User: The target is a cupin domain-containing protein from a candidate division WOR-3 bacterium.

Target sequence: MKIKKIEEVKPEIPQMPGTKNVTIQWLFTKNDGAPHYAMRLFTIKPGGEIPVHSHTDMEHEILIIEGEAMMKDGISEVLVKRGDALLILPNEKHGFTNNSNIPFRFICVIPLLK

Starting antibody Fv, numbered sequentially along each chain: VH: QVQLQESGPGLVKPSETLSLTCTVSGGSISSGYFSLGWIRQPPGKGLEWIGSILTDGRTNYNPSLKSRVTISVDTSKNQFSLKMNSMTAADTAVYYCARPGNERLARGIYRITYNFLYWGQGTLVTVSS VL: QSALTQPPSVSGAPGQRVAISCTGSSANIGSGNYIHWYQQLPRTAPKLLIYGNSNRISGVPDRFSGSQSGTSASLVITGLQPEDEADYFCQSYELSTGQYVFGTGTKVTVL

Predicted structure:
């Protein structure tokens, strides 16, 4: 069993191009001994953005834990806020824009590729 | 079931301010999350987006018009408003309010499409002395 | 300033096929930017026909179809009917700027 405090996990800049004011914290990964999933925490500062993108081989299971943002898919947008859970399937376009004055933070669980 | 109706003066003098109202019926804007756009069409010409507003007051404007346009919402009256300053003959057009489709995904969660599904019938505004 | 260019007019006889082009740039067609199409009958408000490049609105006849390739989109009307005589507009939403952009419009004439 492993337990971590979120504030003790070092924030990193995501490697995905085009992000603005976004950090990622890898809470549990393969390096921690997790065999099937990685748990990640994203923080988008006010005015920040994850651009619209998609993935072919994985779903995202997301829980919003702080703030609000516009989730975009290119055709539409949805205001999502703390307490909302999202399932994003493979090949579904998604992005987030934080137009608010507080941080937007979500837990994102992804499968580990073999 | 959702209906939009523009109202306001049909004639505006040069240099004066246009003020139009869009009244929404068939649903309360205070019980959902909606967007509304203002679009105009000069006689015999194409469509021009003026700007859009969300029911929470967030706005976005056509940059070529932004300096003289204000869009606002009054949820208690189920209304959206357009003000456009410094009117000229080039601003003579039919003015439409229009709204994207929205889909309720869950309680309090709405998807707003980037298009215009519901339109008012339009109101002609003539700028003339 | 962003623009979507359409031919000013196209024509066809009843039963024929017409195609309406909508030409833009990578800022407003493709690369995550979608095209929507409207029909405007004389003296009426526009009516949404196609959204997201190719999806018909409920009640729109299947003789209307849309497609997108590169920085261009197309609305095709097969089996042209007299009631299809109208103006047609394409429209995009530029994700990078949040702007709605309409095409220049095309008058379809039924001969």

All structures here are computed, and the effect of each edit is inferred from how a model rates the interface, not from measurement.

What does VH I109V do? This CDR-H3 isoleucine only grazes target V78, L79 and D84.

Advisor: Predicted binding is unchanged, so the starting design remains the template. Valine brushes the same residues, which suggests that the methyl group it lacks contributes little.

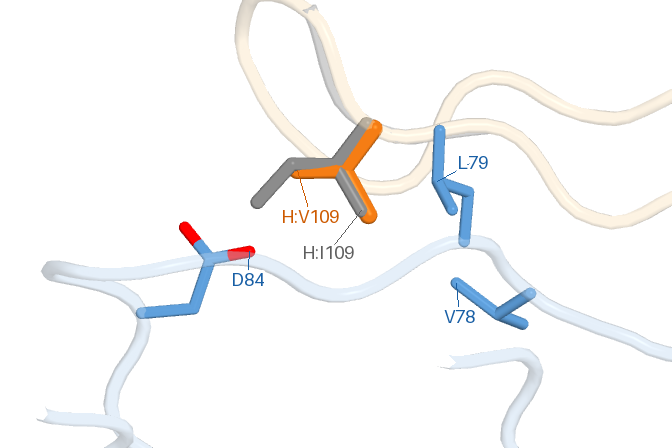
VH I109V beside target V78, L79 and D84, with the old side chain gray, the new one orange and target residues blue. The close-ups each come from a single predicted structure, whose polar contacts are dashed; the discussion ignores those that don't recur across predictions.

User: What about VL S31D/G32E in CDR-L1? S31 has no steady contact, and G32 skims target G74 and K93.

Advisor: Predicted affinity increases, and this design becomes the template. VL D31 makes a backbone hydrogen bond to target K93, while VL E32 rests against target V52. The loop probably benefits from reaching more of the surface, and negative charge may suit the nearby lysine. Neither edit can be credited separately.

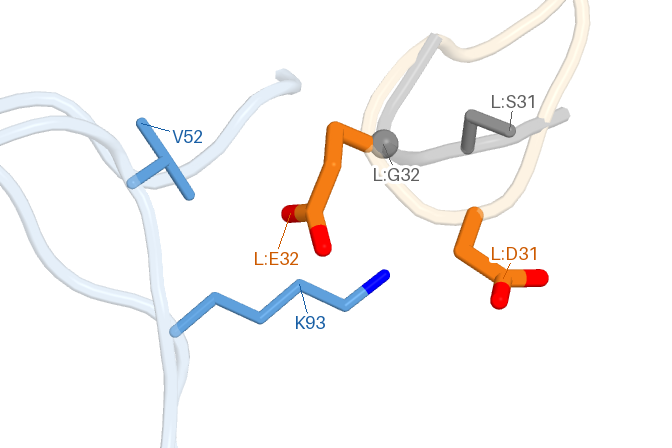
VL S31D/G32E with target V52 and K93.

User: Next is VH I109L/Y114L. I109 lightly touches target V78, L79 and D84. Y114, also in CDR-H3, lies along target G74 through E77, pairs its backbone with I75 and hydrogen-bonds to E77.

Advisor: This design ranks lower, and the template stays. VH L109 settles against target V78. VH L114 keeps the backbone pairing and its contact with I75 through E77, but loses G74 and the bond to E77. Elsewhere, VH R58 gains target L79, while VH Y33 leaves M70 and VH T113 loosens from I75. Losing tyrosine's reach and hydroxyl is a plausible cause, though the two edits are not separated.

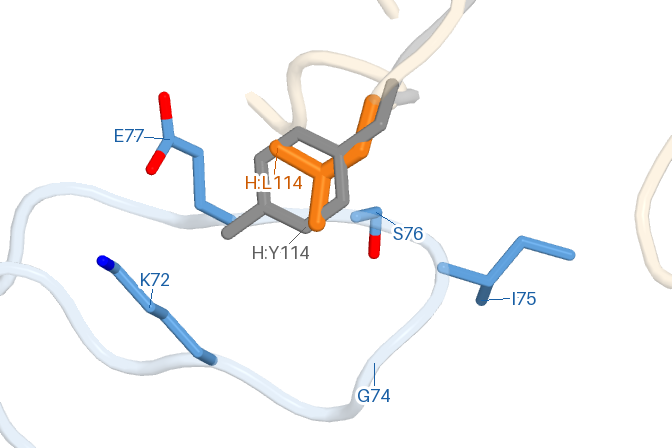
VH Y114L with target K72 and G74 through E77.

User: How does VH N115F fare? This CDR-H3 asparagine makes no lasting contact with the target.

Advisor: The predicted effect is positive, so F115 joins the template. The ring only brushes target I75, while VH R111 gains a hydrogen bond to target S76 and VH T113 eases away from I75. With so little direct contact, the phenylalanine may work by steadying the loop's shape.

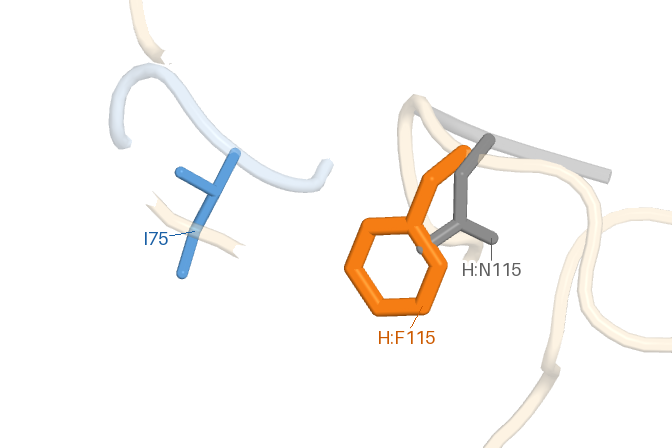
VH N115F near target I75.

User: And VH R111Y? That CDR-H3 arginine lies against target S76 and V78 and hydrogen-bonds to S76.

Advisor: Predicted affinity decreases sharply, and R111 is kept. Tyrosine still covers both residues, but the hydrogen bond is gone, so occupying the space is apparently not enough. Arginine's flexible stem and polar tip may fit this strand better, and its charge may suit a neighborhood that includes target E77.

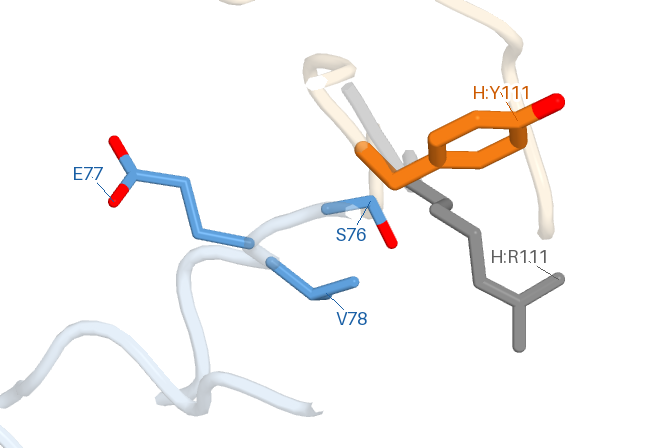
VH R111Y with target S76, E77 and V78.

User: What happens with VL G52D? The glycine is in CDR-L2, just within reach of target I75.

Advisor: The edit is expected to hurt and is not carried forward. Aspartate presses against I75, putting a charge beside a hydrophobic side chain, and VH Y114 loses its backbone bond to that residue. VH L54 gains target M70 and VH R58 bonds to N99, but VH D56 comes close to the like-charged target E68. The aspartate may be nudging the antibody into a less favorable position.

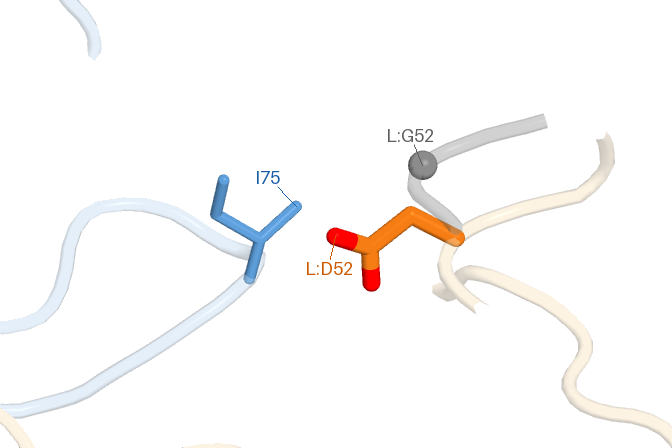
VL G52D next to target I75.

User: How about VH T113F, in CDR-H3? The threonine makes only glancing contact with target I75 and S76.

Advisor: Predicted binding is improved, and the template takes on F113. The ring lies firmly against both residues. A broad hydrophobic side chain probably buries target I75 more fully than the small, polar threonine can.

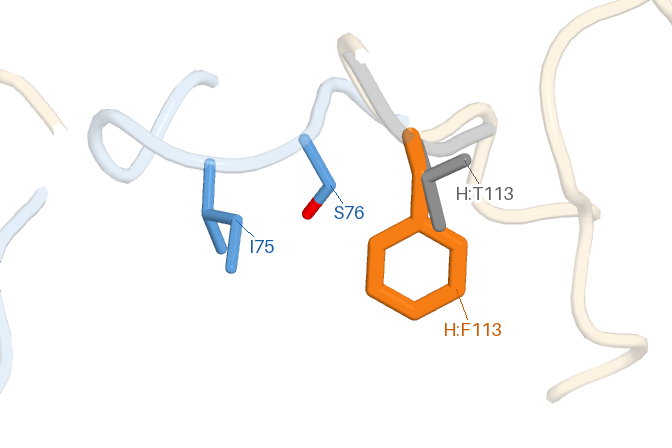
VH T113F with target I75 and S76.

User: Consider VH L105F with VL L95W. VH L105 in CDR-H3 leans on target V78, and VL L95 in CDR-L3 sits against target V52 and G74.

Advisor: The predicted effect is negative, so both leucines stay. VH F105 still meets V78, but VL W95 keeps V52 without G74, and VH Y33 loses target L79. The larger rings may fit less well here, although either edit could be responsible.

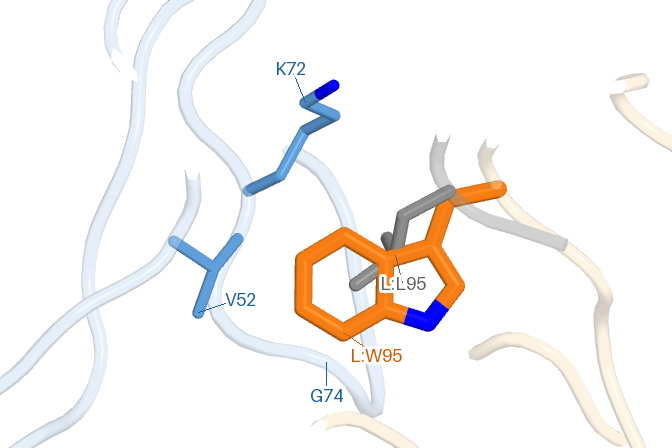
VL L95W with target V52, K72 and G74.

User: What of VH Y114R with VL L95I? The tyrosine spans target G74 through E77, with bonds to I75 and E77, and the leucine contacts V52 and G74.

Advisor: The design ranks far lower and is set aside. VH R114 keeps the backbone bond to target I75 and forms a salt bridge with E77, but no longer covers G74 through S76. VL I95 trades target V52 for K72 and retains G74. The salt bridge may be poor compensation for the ring's broad contact, though the VL edit could share in the loss.

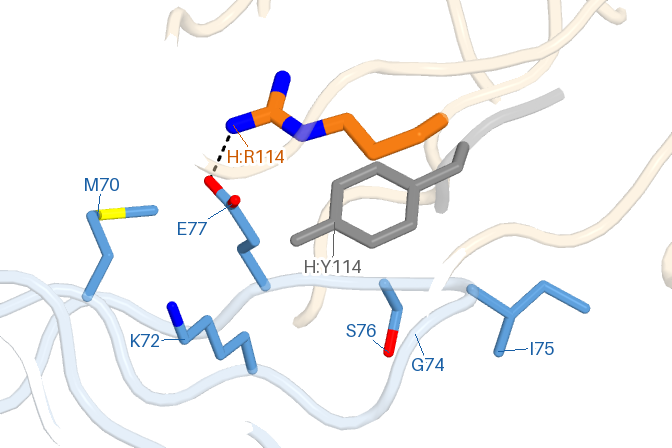
VH Y114R with target M70, K72 and G74 through E77.

User: Does VH L54F change anything? This CDR-H2 leucine is only loosely in touch with target M70 and E77.

Advisor: Predicted affinity holds about level, and the template keeps L54. Phenylalanine makes fuller contact with M70, a natural partner for an aromatic ring. The contacts do not explain why that brings no gain.

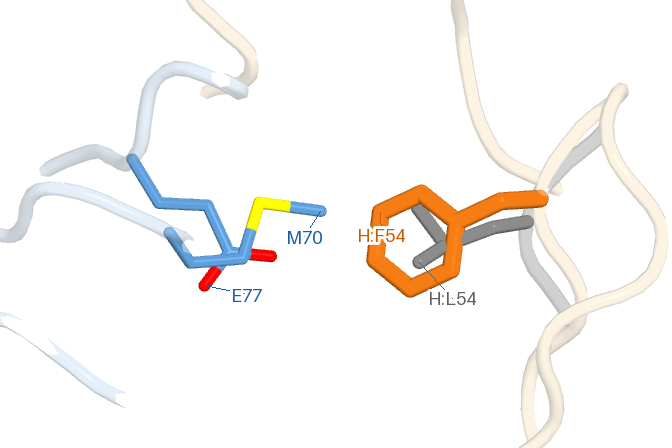
VH L54F with target M70 and E77.

User: What about VH Y114D alone? Again, the tyrosine covers target G74 through E77 and bonds to I75 and E77.

Advisor: Predicted binding is greatly reduced, so Y114 stays. The model cannot place this antibody on the target with confidence, leaving no reliable new contacts to describe. Aspartate removes the ring and would bring negative charge near target E77. Together with the leucine and arginine designs, this suggests that the site needs tyrosine's combination of a flat surface and a hydrogen-bonding tip.

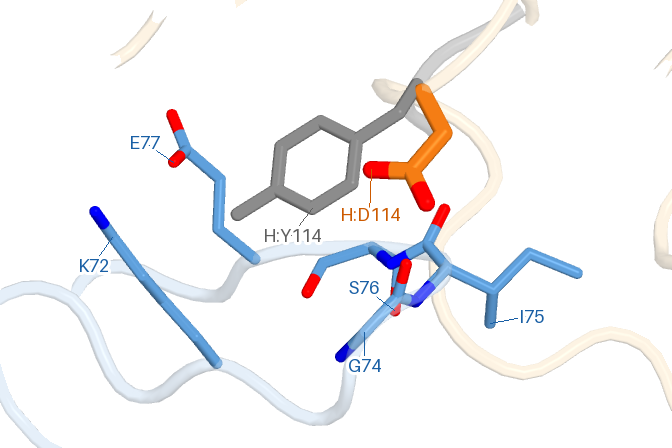
VH Y114D laid onto the template's pose, with target K72 and G74 through E77.

User: Next, VH I109F with VL D31E. In the template, I109 grazes target V78 and D84, and D31 has its backbone bond to target K93.

Advisor: The ranking hardly moves, and neither edit is adopted. VH F109 lies against V78 and D84, and VL E31 preserves the bond to K93. VH Y114 gains a bond to the backbone of target S76, and VL Y34 one to K93. However, VH L105 and R111 both lose V78, so gains and losses may cancel.

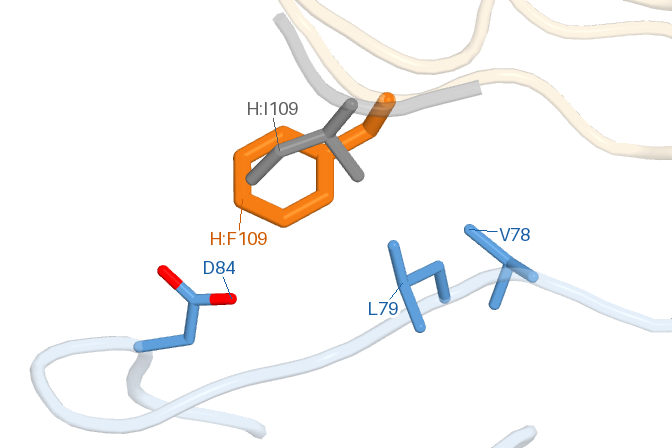
VH I109F with target V78, L79 and D84.

User: And VH Y110R? This CDR-H3 tyrosine skims target E77, V78 and L79.

Advisor: The predicted effect is neutral, leaving the template as it is. Arginine brushes E77 and V78 without forming a salt bridge. In CDR-H2, VH T55 bonds to target E77, VH D56 meets M70, and VH R58 exchanges its salt bridge with E68 for contact with N99. VH Y33 loses target L79. Position 110 seems too peripheral for this swap to matter.

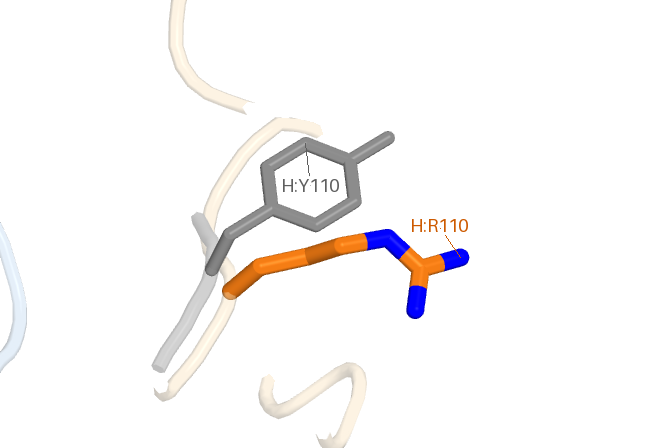
VH Y110R, with no target residue close enough to be drawn.

User: What does VH R58E do? The arginine, in CDR-H2, forms a salt bridge with target E68.

Advisor: It is expected neither to help nor to hurt, and R58 remains. Glutamate gives up the salt bridge and hydrogen-bonds to target N99. Either the new bond compensates or the bridge is worth little, as is common for charge pairs exposed to water.

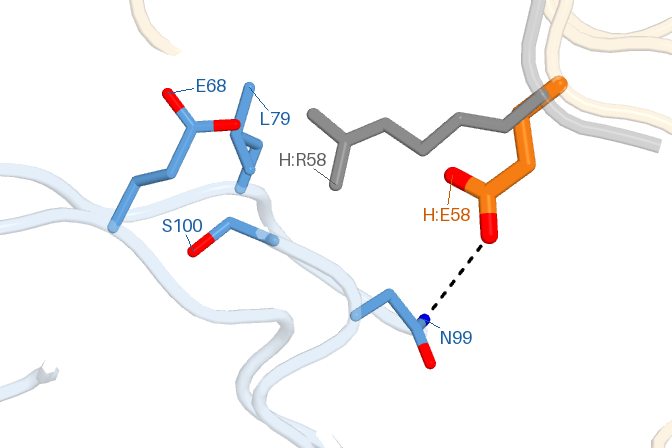
VH R58E with target E68, L79, N99 and S100.

User: How does VH F113W with VL G52S compare? F113 rests on target I75 and S76, while G52 only just reaches I75.

Advisor: It ranks about the same, so the template is retained. VH W113 covers the same residues and VL S52 contacts I75. VH R58 adds a bond to target N99, VL E32 meets K93, and VL Y34 bonds to K93. Phenylalanine may already supply the useful surface at VH 113. A small neutral residue appears tolerable at VL 52 in this pairing, which hints that aspartate's problem is its charge or greater size.

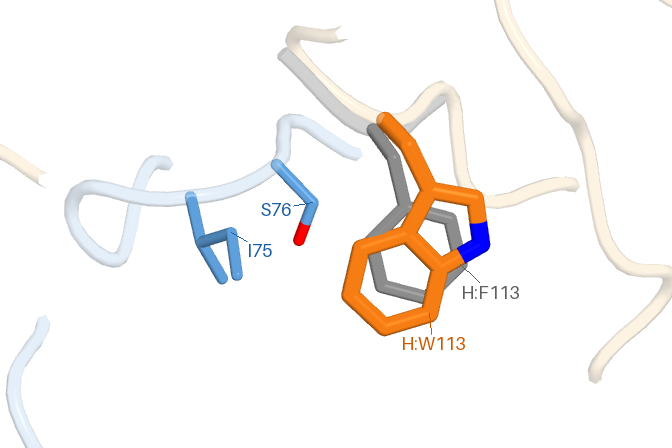
VH F113W with target I75 and S76.

User: What about VH Y33K with VL L95G? Y33, in CDR-H1, lies against target L79, and L95 against target V52 and G74.

Advisor: Predicted binding is essentially unchanged, and the edits are not kept. VH K33 has no steady contact, VL G95 merely grazes target K72, and VL E32 loses V52. VH D56 picks up target M70, while VH R58 moves from E68 to N99. Unless these shifts compensate, neither original side chain seems essential. That also cautions against blaming lost VL L95 contacts for the earlier declines.

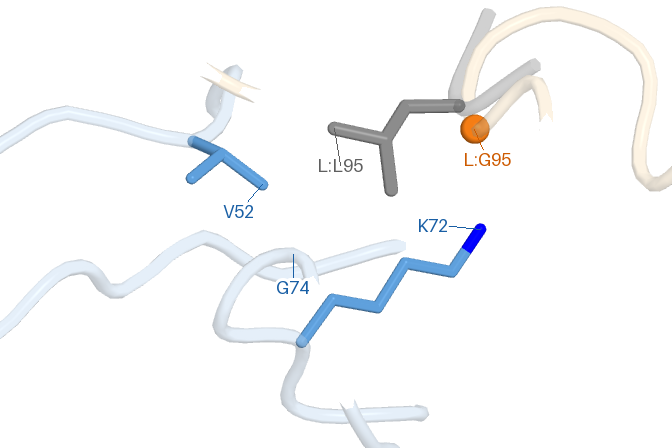
VL L95G with target V52, K72 and G74.

User: And VH L54H, replacing the leucine that lightly touches target M70 and E77?

Advisor: There is no clear change in predicted affinity, so L54 stays. Histidine lies against M70 and hydrogen-bonds to E77. As with phenylalanine, added contact here brings no evident benefit, perhaps because the cost of shedding water offsets the new bond.

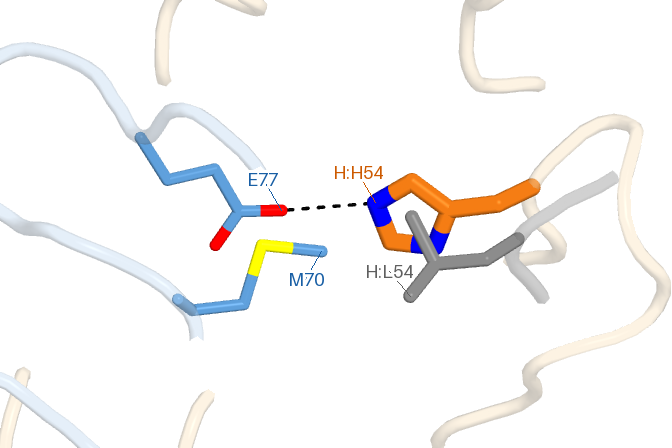
VH L54H with target M70 and E77.

User: Which design is best overall, and what does this target want from a binder?

Advisor: The best carries VH T113F/N115F and VL S31D/G32E. It ranks far higher than the start, and its interface is predicted with confidence.

Its sequence is: VH: QVQLQESGPGLVKPSETLSLTCTVSGGSISSGYFSLGWIRQPPGKGLEWIGSILTDGRTNYNPSLKSRVTISVDTSKNQFSLKMNSMTAADTAVYYCARPGNERLARGIYRIFYFFLYWGQGTLVTVSS VL: QSALTQPPSVSGAPGQRVAISCTGSSANIGDENYIHWYQQLPRTAPKLLIYGNSNRISGVPDRFSGSQSGTSASLVITGLQPEDEADYFCQSYELSTGQYVFGTGTKVTVL

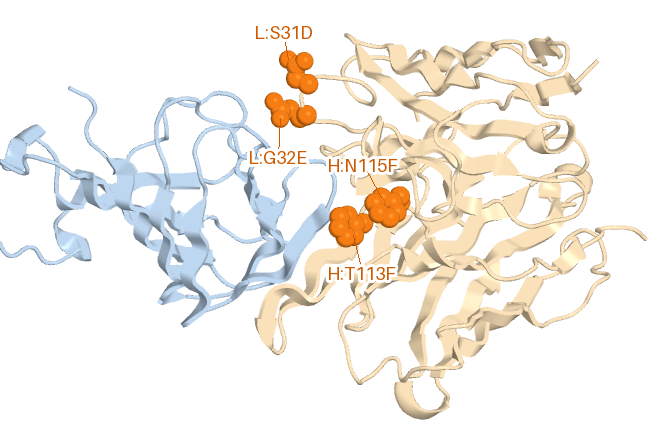
The whole final complex, with the target pale blue, the antibody pale orange and side chains that differ from the start as orange spheres.

The predictions favor a CDR-H3 that runs along target G74 through V78, where a loop enters a strand, with backbone bonds from VH I112 to E77 and from VH Y114 to I75. They favor tyrosine at VH 114 for its ring and hydroxyl, and arginine at VH 111 to cover target S76 and V78 while bonding to S76. VH 113 suits an aromatic ring over target I75 and S76, and phenylalanine at VH 115 probably supports the loop. In the light chain, the D31/E32 pair is favored near target K93 and V52, while VL Y34 and H36 help enclose I75.

The predictions argue against replacing VH Y114, especially with aspartate, against tyrosine at VH 111, and against aspartate at VL 52 beside target I75. Enlarging VH L105 and VL L95 together is also disfavored. VH 54, 58, 109 and 110 tolerate some change without gain, so the model rewards a close fit around target I75 through E77 more than added contacts at the edges.